Side-chain replacements in a nanobody against a Bacillaceae iron-sulfur cluster biosynthesis family protein

Target sequence: MNIQITKSAFSELSNRSNTFLDNYLSLKYDIDGCGCVVSGVIHLVEVELTEIEESLVLAKSNLPNVKVVYERQYEWVYDDDMLIDYESKVNSFILKSSNQIFNPRMKFIQEG

Starting nanobody (VHH) sequence: EVQLVESGGGLVQAGGSLRLSCVASGITFGLDFMAWYRQPPGNERDWVATIDDDDTGYADSVKGRFTVSRDNAKNTLYLQMNSLEPEDTATYYCWDIEKNIWGQGTLVTVSS

Folding the sequences together gives this model.
Amino acid sequence: MNIQITKSAFSELSNRSNTFLDNYLSLKYDIDGCGCVVSGVIHLVEVELTEIEESLVLAKSNLPNVKVVYERQYEWVYDDDMLIDYESKVNSFILKSSNQIFNPRMKFIQEG
Amino acid sequence: EVQLVESGGGLVQAGGSLRLSCVASGITFGLDFMAWYRQPPGNERDWVATIDDDDTGYADSVKGRFTVSRDNAKNTLYLQMNSLEPEDTATYYCWDIEKNIWGQGTLVTVSS
């Protein structure tokens, strides 16, 4: 997976978190509430990791110091080329590709 | 060899102003996505401001007091700091995010 992080998304991450450059950003596929694996909601979650576990895959980021991981079991959810953007008008992150919008209102969650 | 060099730091009383400069050598900034960060004594490095072309972003703690700008003819990034508070005491770093190059920092001390 290649992931593009827009300049607006980087700035908003920097505004919300002093630590995200020291940590990992995880794309987490949450299937809670429906029981249907194809109806999950993706969240962006800041996580502290000392190493990447077998269950996680490191994406190739366009910004050298922004480390993004995703869940190996849910790799089929994503496209090969992904974009994380931020829309200030609705105060929300957007996860998309050239082919589809995965989440137009993606939450950023800091796990402490 | 590519280097970023910050200058303009020093000792200033609360309510005062300073202008920091960051000069690139070995490259031109051009329209690179640039940032100012600061590291207070004994603390983690905090985001201050970003600039992308003419688009700027600021941390909430500095909005209305700090202004980032650049002069491409001089290959220089600026940070104008007004209404300085003791909490602004830190080593200030410029960062070329796209090239992942940090300056060595300039110390700003704000006395009460």

The site comprised the target's helical residues K7, S8, F10, S11, S14, N15 and L21, and its loop residues N62, L63, P64 and N65. Numbering runs sequentially along each chain rather than following an antibody scheme. All structures and outcomes here were computed, and none was tested experimentally.

Each variant was made from the best design so far, called the parent, and compared with it. The first parent, the starting nanobody, could not be placed reliably on the target.

1. With G57D+I97V+E98S, the modelled complex seemed more tightly bound. A defined pose emerged, in which D57 in CDR2 formed a salt bridge with target K7 and a hydrogen bond to target S11. In CDR3, V97 rested against target F10, while S98 only grazed target P64. Pairing an acid with a lysine and a hydrophobic group with an aromatic ring made chemical sense, but no replacement could be credited individually. This variant became the parent.

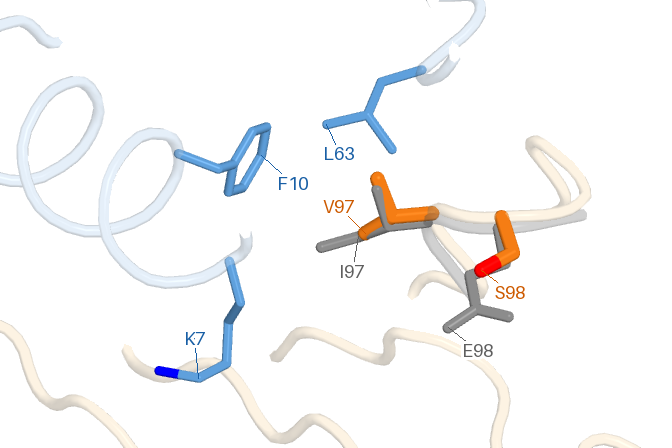
I97V and E98S near target K7, F10 and L63, with old side chains in gray, new ones in orange and target residues in blue. These views use one predicted model apiece and draw its polar contacts as dashes; the text goes by what most predictions agree on, which may be fewer bonds.

2. The T50S+D55E+S98G variant was predicted to bind far less avidly than the parent. It had no dependable pose. In the parent's CDR2, T50 lay against target K7 and F10 and hydrogen-bonded to S11, while D55 formed a salt bridge with K7. Serine removed a methyl group, glutamate lengthened the acid, and glycine may have loosened CDR3. Any of these could have mattered, and the parent was kept.

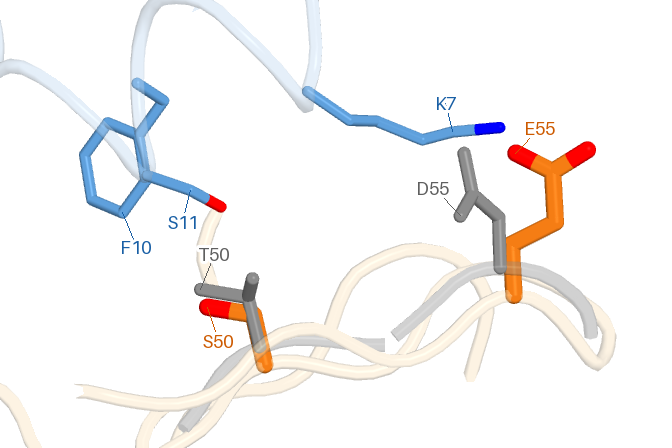
T50S and D55E beside target K7, F10 and S11.

3. Had D57L been adopted, the target would have been held far more weakly, according to the prediction. Leucine could supply neither the salt bridge to target K7 nor the hydrogen bond to target S11, and the pose became uncertain. This single replacement suggested that position 57 needed polar chemistry, so D57 stayed.

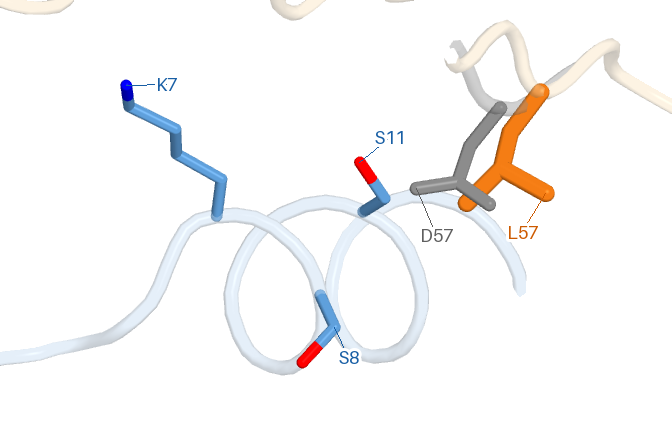
D57L with target K7, S8 and S11.

4. Within the binder, F33Q sharply decreased the predicted affinity. F33 in CDR1 had nestled against target K7, F10 and L63, whereas the glutamine variant found no convincing placement. A polar amide was probably a poor partner for a patch made of an aromatic ring, a leucine and the hydrocarbon stem of a lysine. The replacement was dropped.

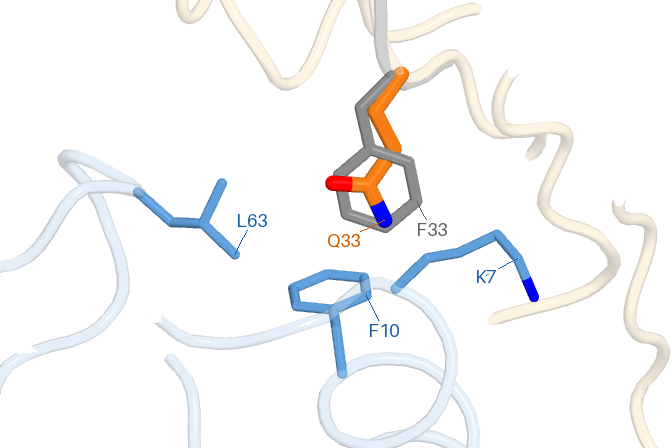
F33Q, laid onto the parent's pose, with target K7, F10 and L63.

5. The D55W variant's computed affinity fell steeply. Aspartate had both touched target K7 and paired with its charge. Tryptophan removed that charge pairing and introduced a large ring, and the model no longer settled on a pose. Lost charge, added bulk or both could have been responsible. D55 was retained.

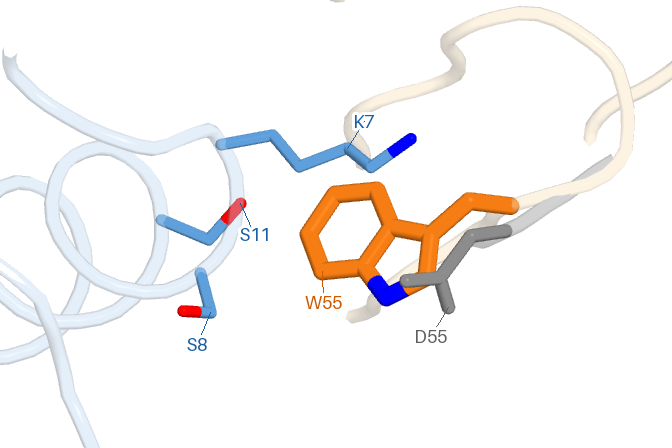
D55W next to target K7, S8 and S11.

6. The F33L+D55Q+N100Y variant, modelled with the target, was seemingly a much weaker binder. Its placement was unreliable. Leucine kept position 33 hydrophobic, but glutamine neutralized a salt-bridge partner of target K7. Tyrosine displaced the small amide of N100 in CDR3, which had leaned on target P64 and hydrogen-bonded to target N65. The loss could not be assigned among the three, and the parent stood.

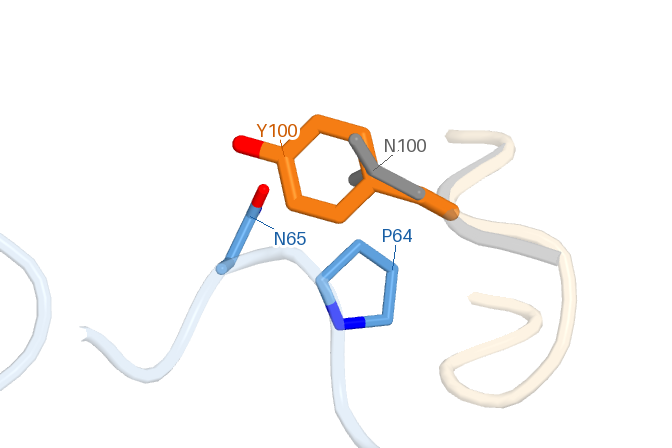
N100Y, laid onto the parent's pose, with target P64 and N65.

7. With S98F, the predicted complex seemed much more loosely bound. S98 had made only glancing contact with target P64, so lost contacts hardly explained why the pose became undefined. The phenyl ring may have crowded the target loop or altered the shape of CDR3. Serine remained.

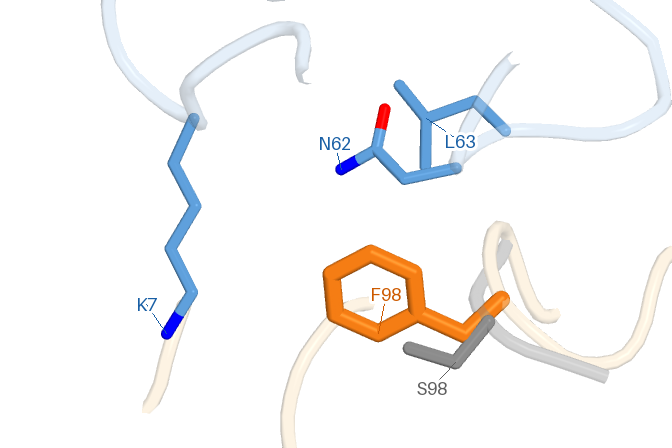
S98F near target K7, N62 and L63.

8. The D52E variant was expected to bind more avidly than the parent. This CDR2 residue lay against target K7 both before and after, so the contacts did not explain the gain. The extra methylene may have fitted the lysine better while preserving a negative charge nearby, although no new salt bridge appeared. E52 was carried forward.

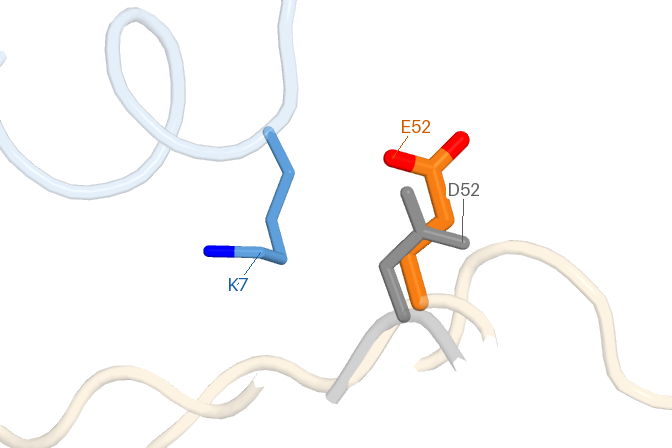
D52E alongside target K7.

9. Adopting F33K+E52Q+D55Y would have greatly weakened the predicted hold on the target. All three positions had contacted target K7, and no trustworthy pose remained. The replacements removed two acids and put a positive charge where phenylalanine had also met target F10 and L63. A less favorable electrostatic setting for K7 was a plausible cause, though the effects were not separated. None was kept.

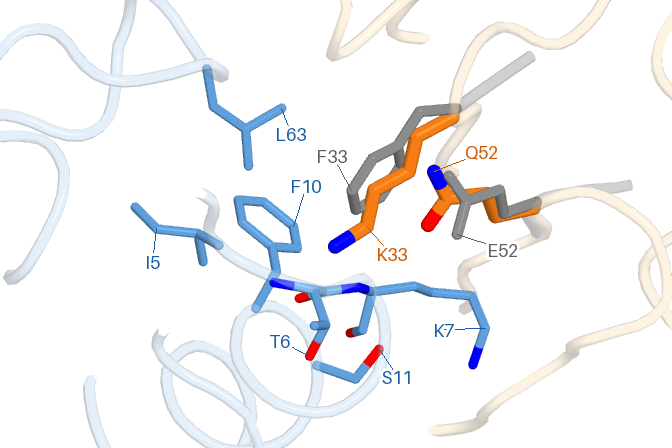
F33K and E52Q, laid onto the parent's pose, with target I5, T6, K7, F10, S11 and L63.

10. The T50I replacement greatly reduced the binder's modelled affinity. T50 had touched target K7 and hydrogen-bonded to target S11. Isoleucine kept the branched shape but was larger and lacked a hydroxyl, and the variant could not be positioned with confidence. The position appeared to call for a compact hydrogen-bonding group, and T50 stayed.

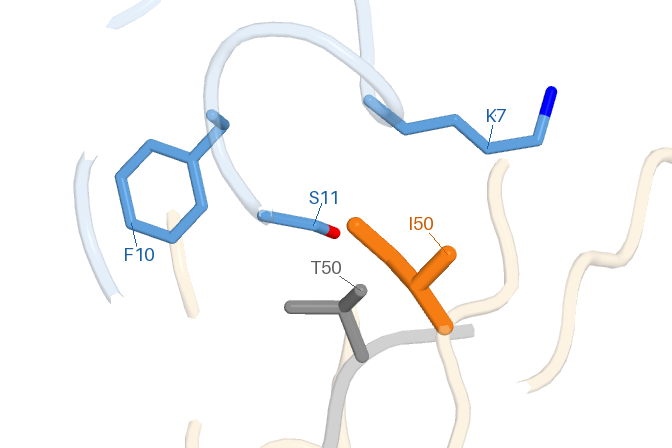
T50I among target K7, F10 and S11.

11. For F33Y+D55Q+D57Q, predicted affinity dropped sharply. No well-defined complex emerged. Glutamines could still form hydrogen bonds, but could not reproduce the salt bridges from D55 and D57 to target K7. Tyrosine also brought a hydroxyl to the hydrophobic contact with target F10 and L63. Charge loss was a reasonable but unproven explanation, and the parent was unchanged.

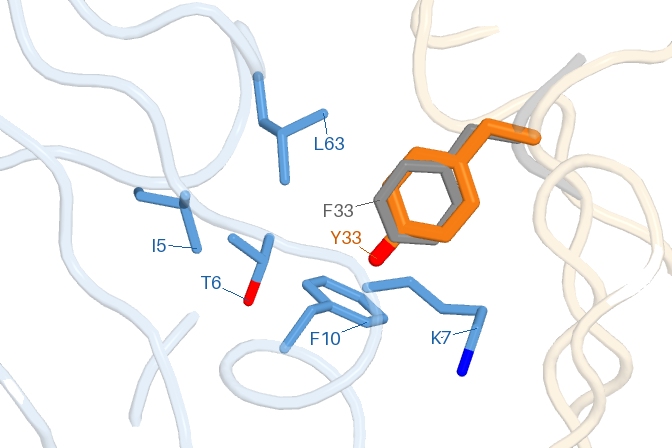
F33Y, laid onto the parent's pose, with target I5, T6, K7, F10 and L63.

12. The modelled I51D+A59S+N100R variant appeared to be a far weaker binder. Here the pose shifted. In CDR2, D51 brushed target K7 as isoleucine had, while S59 lost alanine's faint contact with target N15. R100 gave up asparagine's contacts with target P64 and N65, instead touching N62 and hydrogen-bonding to the backbone of I3 and K60.

Elsewhere, binder Y37 gained a hydrogen bond to target N65, and binder W47 exchanged target S11 for F10. Binder F33 lost target F10, and binder D46 lost its hydrogen bond to target N18. The new contacts evidently did not compensate, and the variant was set aside.

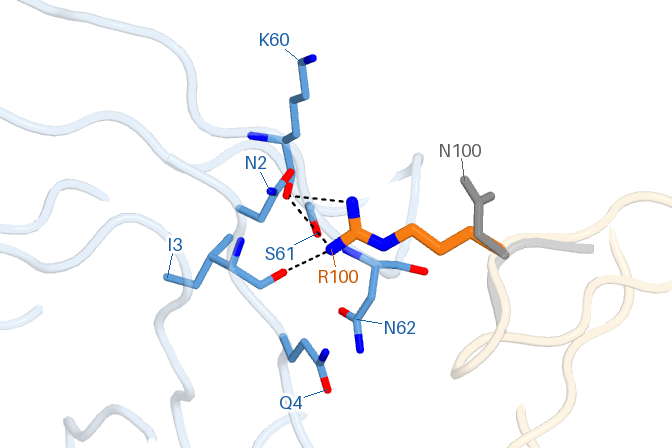
N100R, with the parent laid onto the new pose, beside target N2, I3, Q4, K60, S61 and N62.

13. With T50N+T56G+D57A, the computed complex seemed far looser. Its geometry was uncertain. Alanine eliminated the bonds from D57 to target K7 and S11, while asparagine changed the group that position 50 offered to S11. T56 had scarcely reached K7, though glycine could have made CDR2 more flexible. The result echoed D57L and T50I without isolating a cause, and the parent was retained.

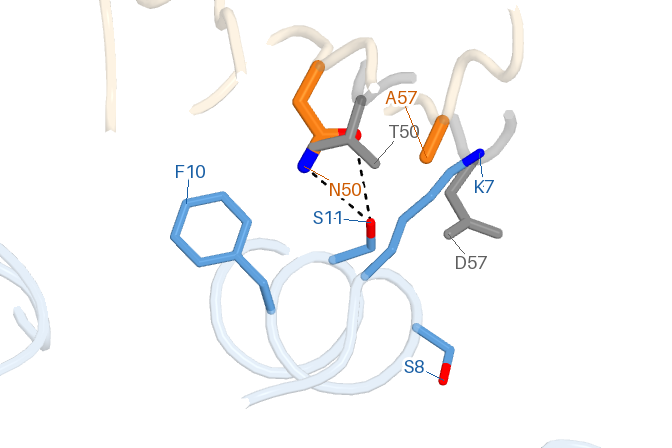
T50N and D57A with target K7, S8, F10 and S11.

14. The F33L variant was predicted to bind more avidly than the parent. Leucine met the same target residues as phenylalanine, K7, F10 and L63, while binder D46 lost its hydrogen bond to target N18. The contacts thus gave no clear reason, but a smaller hydrophobic side chain may have fitted better. L33 was carried forward. Its earlier showing in variant 6 probably reflected the accompanying replacements, although that variant also lacked E52.

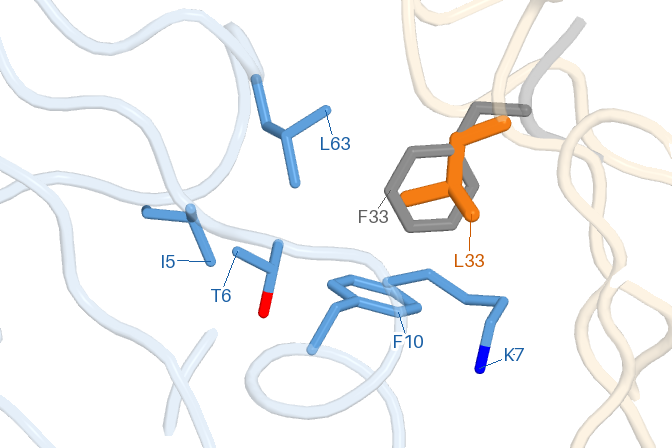
F33L against target I5, T6, K7, F10 and L63.

15. Had D55N+V97I+N100Y been adopted, the modelled grip on the target would have been much weaker. The pose could no longer be trusted. In this parent, D55 touched target K7 without a clear salt bridge, V97 lay against target F10 and L63, and N100 contacted target P64 and hydrogen-bonded to N65. Removing an acid or enlarging either CDR3 residue could have upset the fit. All three replacements were discarded.

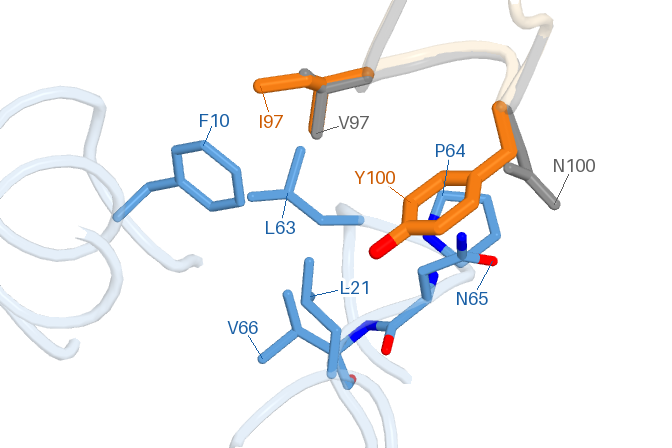
N100Y and V97I, laid onto the parent's pose, with target F10, L21, L63, P64, N65 and V66.

16. Together, T28D+G30A+I51N increased the binder's predicted affinity. Positions 28 and 30 in CDR1 made no persistent target contact before or after, and N51 only skimmed target K7, as I51 had. Direct contacts did not account for the improvement. An effect on loop conformation was possible, but could not be traced to one replacement. All three were kept.

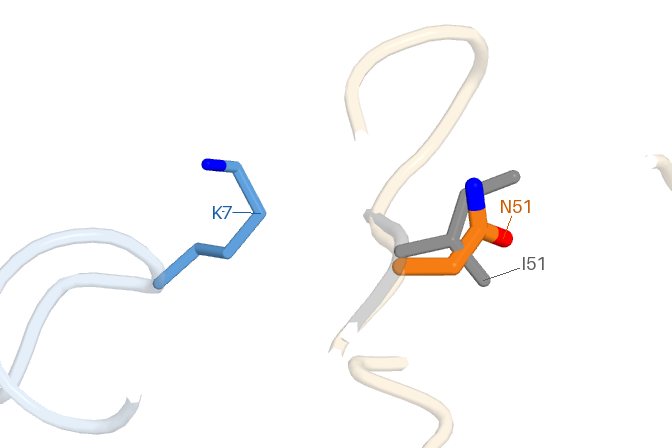
I51N near target K7.

Variant 16 was the best design overall, with a confidently modelled interface and far stronger predicted binding than the start. It carried T28D+G30A+F33L+I51N+D52E+G57D+I97V+E98S.

Final sequence: EVQLVESGGGLVQAGGSLRLSCVASGIDFALDLMAWYRQPPGNERDWVATNEDDDTDYADSVKGRFTVSRDNAKNTLYLQMNSLEPEDTATYYCWDVSKNIWGQGTLVTVSS

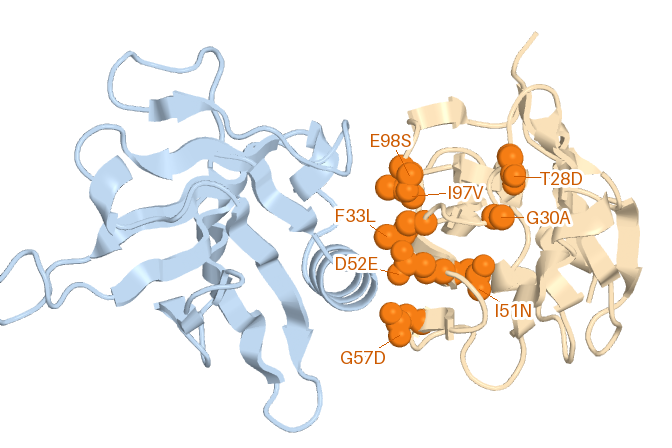
The whole final complex, with the target in pale blue, the binder in pale orange and side chains that differ from the start as orange spheres.

The predictions favored an acidic CDR2 around target K7, with binder D55 and D57 forming salt bridges and E52 lying against the lysine. Target S11 was served by hydrogen bonds from binder T50 and D57, while framework W47 covered target S11, S14 and N15.

They also favored hydrophobic side chains around target F10. Binder L33 and V97 met both F10 and L63, with leucine preferred to phenylalanine or glutamine at position 33. Binder W95 contacted target F10, L21 and N65, although neither it nor W47 was varied. At the target loop, the small amide of binder N100 touched P64 and hydrogen-bonded to N65.

The clearest things to avoid, each disfavored as a single replacement, were a polar amide at binder position 33, hydrophobic residues in place of T50, D55 or D57, and a bulky ring at 98. Tyrosine or arginine at 100 was also suspect, but appeared only in combinations.